A phenylalanine on one of the target's helices lay at the heart of this site, surrounded by the nanobody's CDR3. The target was a Bacteroidales general stress protein with an FMN-binding split barrel domain, possibly represented only in part. All structures and binding outcomes here were computational predictions, and none was measured.

Target sequence: MDIQEKAAQIVATAQIVTLASIDENGYPRPVAMVKLKDEDGAIYVSTGTSSAKTAHFRDNPKAGISIVKGSDSVVYTGEIEIVTDEAIKRSLWSDWMLPHFPGGVEDPEYCVLKFTPESATYWIDNVFVKNEQYMNLFCQSCGMPMRTPDQFGTNKDGSVNEDYCCYCYKEGAFLQDCTMEGMIEHCIQFLDEFNGACDSRYSKEEAIAQMKAYFPRLKRWAK

Starting nanobody: QVQLVESGGGLVQAGGTLKLSCAASGSISSINDVAWYRQAPGKQRELVASIMSNGSTFYADSVKGRFTISKDNAENTLYLRMNSLKPEDTAVYYCKAQVYLGPLEAAYWGQGTQVTVSS

Numbering runs sequentially along each chain, without an antibody scheme. Residues numbered 138 and above, including that phenylalanine, F194, are the target's, and all others named are the nanobody's. Each mutant was made from the parent sequence, the best design up to that point.

## Mutant 1

Benchmarked against the starting sequence, N32H/V34L/F58Y ranked higher for predicted binding and became the parent. In CDR1, H32 kept the backbone hydrogen bond and packing with target Y167 and also reached F190, plausibly because its ring suited these aromatics. L34 made no steady target contact, and Y58 in CDR2 lay against P149 and D150 as phenylalanine had. The comparison could not separate the three mutations.

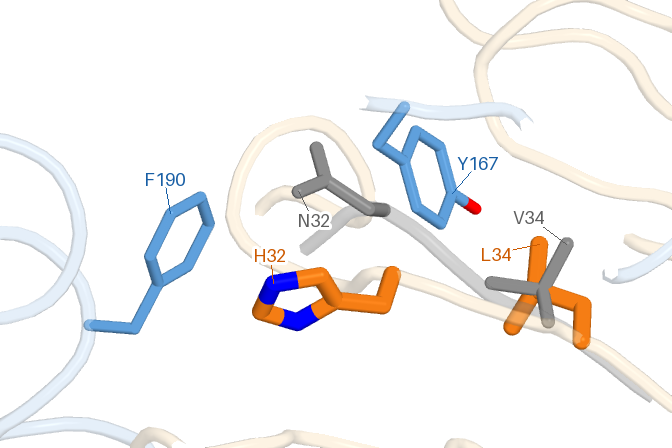
N32H and V34L near target Y167 and F190, with old side chains in gray, new ones in orange and target residues in blue. The close-ups each come from a single predicted structure, whose polar contacts are dashed; the text follows the consensus of the predictions, so the two can differ.

## Mutant 2

Between the parent sequence and S56N, the better predicted binder was the mutant, which was carried forward. This CDR2 serine had only grazed target D150. The longer asparagine packed against it and hydrogen-bonded to its backbone, which probably explained the gain. Nearby, S53 picked up a hydrogen bond to Y167.

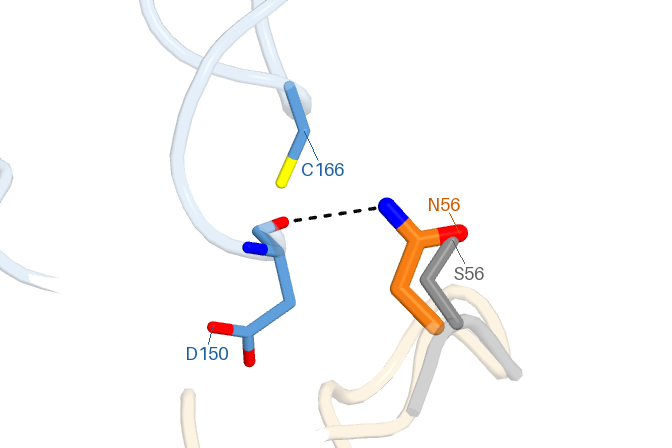
S56N with target D150 and C166.

## Mutant 3

Y100R/G102Q/Y108F, all in CDR3, was dropped, with far worse predicted binding. No reliable pose emerged. In the parent, Y100 rested on target M144 and P145 and hydrogen-bonded to Q151, G102 skimmed the C142–P145 stretch, and Y108 hydrogen-bonded to the backbone of E193 and A197. Losing the ring at 100, crowding position 102 or removing the hydroxyl at 108 could each have contributed.

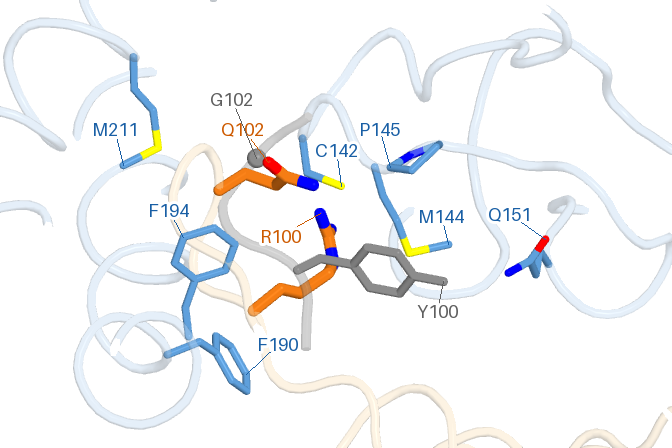
Y100R and G102Q laid onto the parent's pose, with target residues including M144, P145 and Q151.

## Mutant 4

Set against the parent sequence, S30R ranked far lower for predicted binding and was discarded. S30 in CDR1 had packed against target E193, but the mutant could not be placed with confidence. The contacts did not explain this, since arginine would normally complement a glutamate.

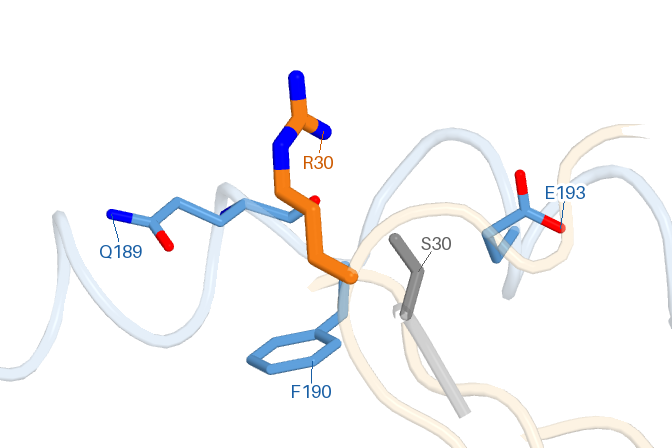
S30R laid onto the parent's pose, near target Q189, F190 and E193.

## Mutant 5

Of the parent sequence and V99I/L101Y/Y108F, the parent was predicted to bind far better and was kept. In CDR3, I99 touched target E193 and F194 as valine had. Y101 extended beyond L191 and F194 to I188, A207 and M211, though its polar tip may have suited this hydrophobic patch poorly. F108 lost the tyrosine's hydrogen bonds to the target backbone and its contact with G196, another possible cause.

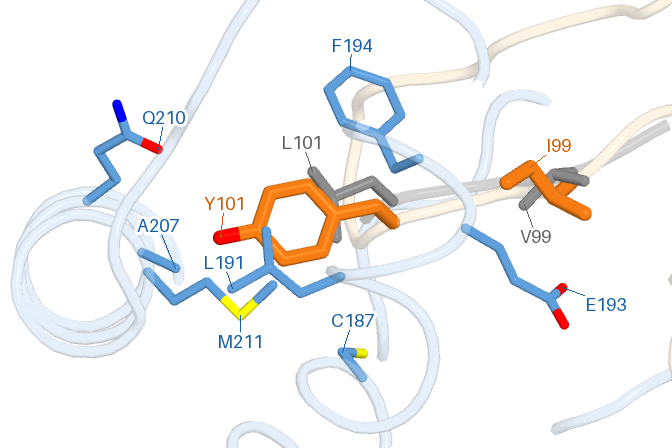
L101Y and V99I, with target residues including L191, F194, A207 and M211.

## Mutant 6

M52E/L104M/A106G was rejected, as it was expected to bind far worse. Its pose was uncertain. M52 in CDR2 had lain against target D150, Q151, C166 and Y167, so glutamate would have brought a like charge near D150. In CDR3, L104 had packed against F194 and Y202, and A106 against F194, A197 and C198. The more flexible replacements may have loosened that fit.

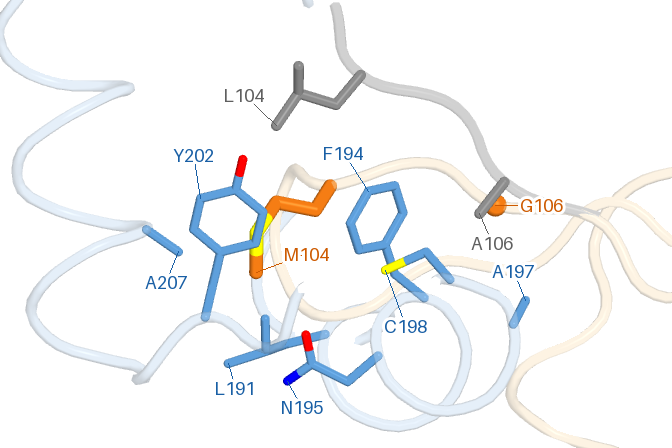
L104M and A106G laid onto the parent's pose, with target residues including F194, A197, C198 and Y202.

## Mutant 7

Compared with the parent sequence, V99I/L104I/E105S ranked far lower for predicted binding and was set aside. Both CDR3 isoleucines kept the old contacts, and I104 added target Q210. S105, however, could not replace the glutamate's salt bridge to R147. That loss was a plausible cause, although H32 also came away from F190, and P103 from F138.

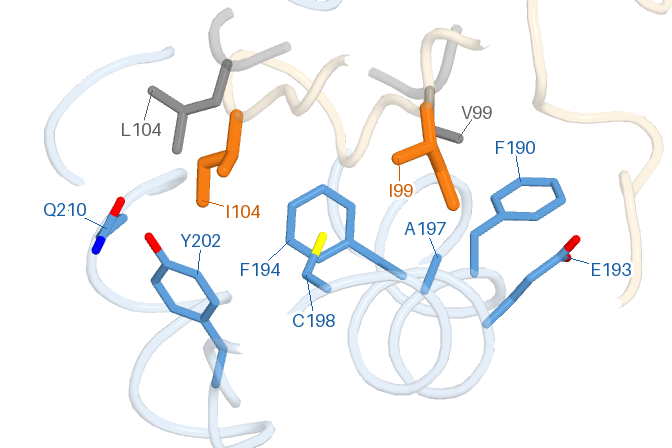
L104I and V99I, with target residues including E193, F194, Y202 and Q210.

## Mutant 8

Between the parent sequence and A106M, the better predicted binder was the parent, which stayed. Methionine still touched target F194 and reached R201, but gave up A197 and C198, while Y108 also lost its packing against A197. The space apparently suited a small side chain.

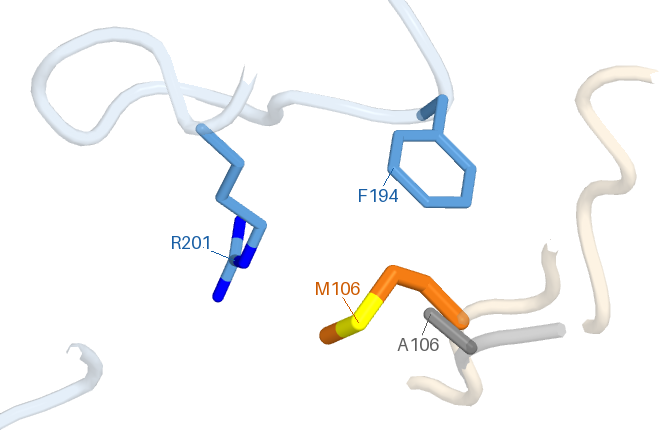
A106M with target F194 and R201, the parent laid onto the mutant's pose.

## Mutant 9

S30R/S53G/Q98A was a keeper, predicted to bind better, and became the parent. R30 formed a salt bridge with target E193, hydrogen-bonded to the backbone of Q189 and packed against F190. G53 in CDR2 lost the serine's side-chain hydrogen bond to Y167 but kept the backbone one. Position 98 in CDR3 had no steady target contact before or after.

Since S30R alone had fared badly, its effect seemed to depend on context. S53G, Q98A or both may have let the loops settle into a shape that accommodated arginine.

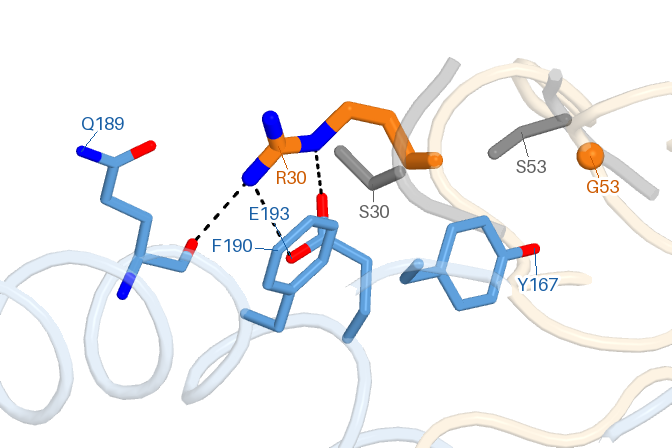
S30R and S53G with target Y167, Q189, F190 and E193.

## Mutant 10

Benchmarked against the new parent sequence, the reversion H32N ranked lower for predicted binding and was not kept. Asparagine only brushed target Y167, losing the backbone hydrogen bond and the F190 contact. This single mutation showed that histidine was favored in this background, probably for its ring packing.

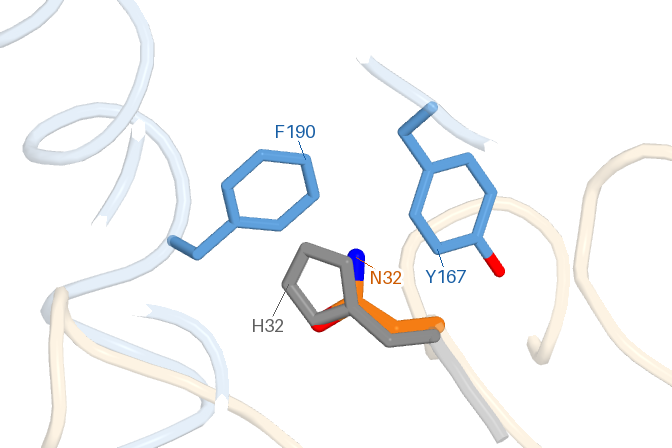
H32N with target Y167 and F190.

## Mutant 11

Of the parent sequence and D33E, the parent was the far better predicted binder and was retained. Either acid at this CDR1 position hydrogen-bonded to target Q151 and sat near the like charge of D150. Only the contact of L101 with I188 was lost, so the contacts did little to explain so large a fall.

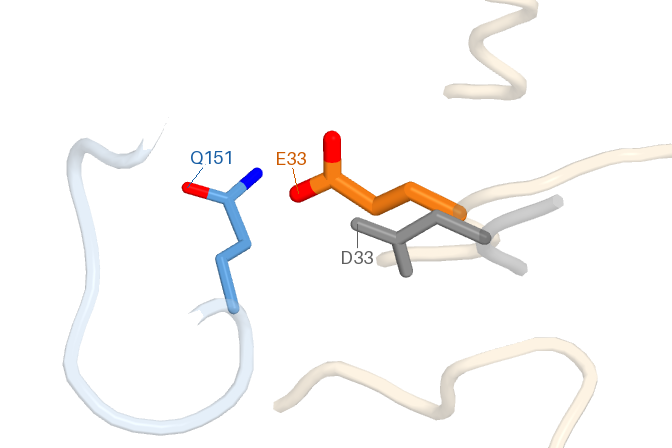
D33E with target Q151.

## Mutant 12

T57N was dropped, with far worse modelled binding. No dependable pose was found, although this CDR2 threonine had scarcely met target D150. Its contacts offered no explanation, but its branched side chain may have supported the local backbone.

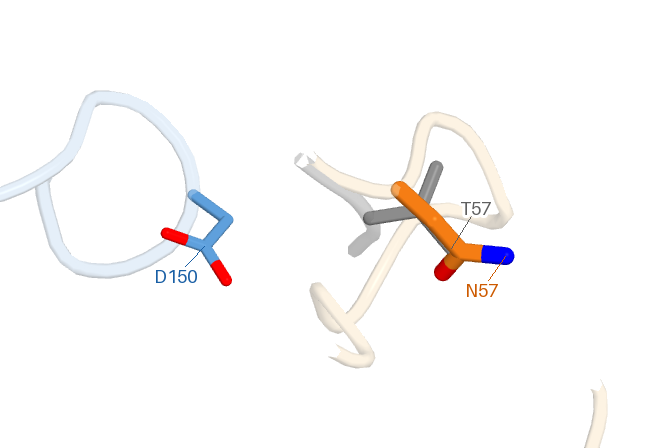
T57N laid onto the parent's pose, near target D150.

## Mutant 13

Relative to the parent sequence, R30N/H32L/E105Y ranked far lower for predicted binding and was discarded. The pose shifted. N30 lost the salt bridge to target E193, L32 left Y167 and F190, and Y105 packed against P145 instead of pairing with R147. With both salt bridges and the histidine gone together, no single mutation could be blamed.

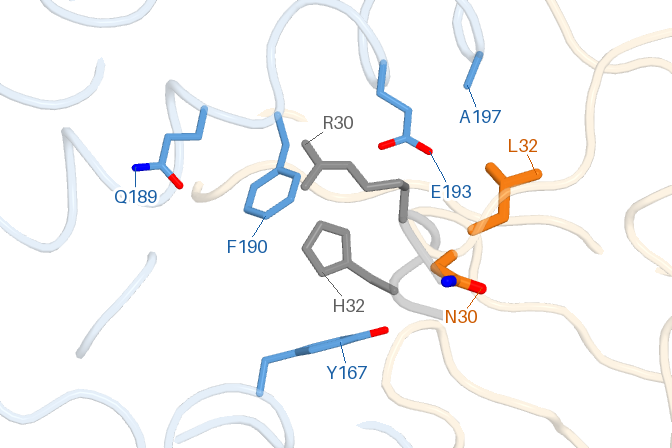
R30N and H32L, with target residues including Y167, F190, E193 and A197.

## Mutant 14

Between the parent sequence and I31V/H32M/Y58R, the parent was predicted to bind far better and was kept. In CDR1, V31 moved onto target Y167 and F190, while M32 made no steady contact and D33 lost its hydrogen bond to Q151. R58 kept P149 and D150 but lost T148. A rearranged CDR1 may have accounted for part of the loss.

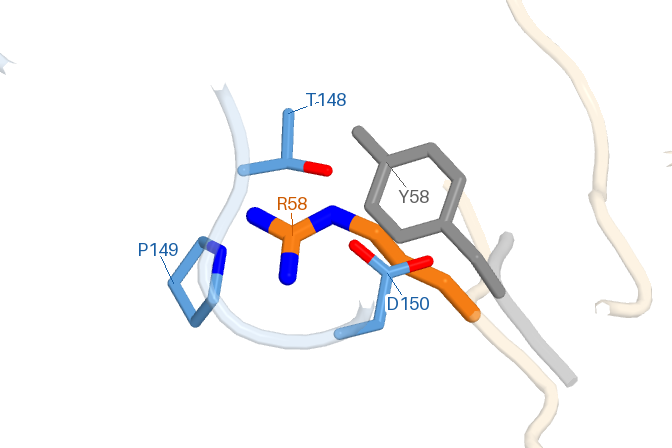
Y58R with target T148, P149 and D150.

## What the target favored

The best design was mutant 9, which carried S30R/N32H/V34L/S53G/S56N/F58Y/Q98A. It was predicted to bind far better than the start, with a confidently modelled interface.

Final nanobody: QVQLVESGGGLVQAGGTLKLSCAASGSISRIHDLAWYRQAPGKQRELVASIMGNGNTYYADSVKGRFTISKDNAENTLYLRMNSLKPEDTAVYYCKAAVYLGPLEAAYWGQGTQVTVSS

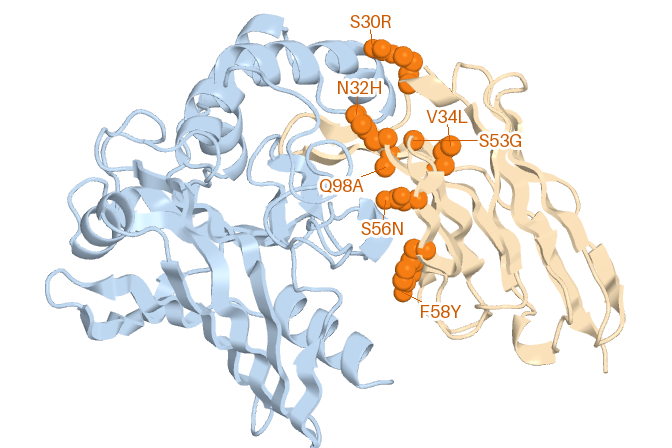
The final complex, with the target in pale blue, the nanobody in pale orange and side chains that differ from the start as orange spheres.

The predictions favored keeping the original CDR3, with hydrophobic V99, L101, L104 and a small A106 around target F194. Y100 covered M144 and P145, E105 paired with R147, and Y108 bonded to the target backbone. Most of these were changed only in groups, so their individual importance remained uncertain.

In CDR1, the predictions favored histidine at 32 against Y167 and F190, and aspartate at 33 beside Q151. Arginine at 30 paired with E193, but was favored only alongside S53G/Q98A. In CDR2, they favored asparagine at 56 for the backbone of D150, with M52 and Y58 packing nearby.

Mutations to avoid, by these predictions, were H32N, D33E, T57N, A106M and S30R on its own. Combinations that removed the charge at 105 or the hydroxyl at 108, or put an acid at 52, were also disfavored.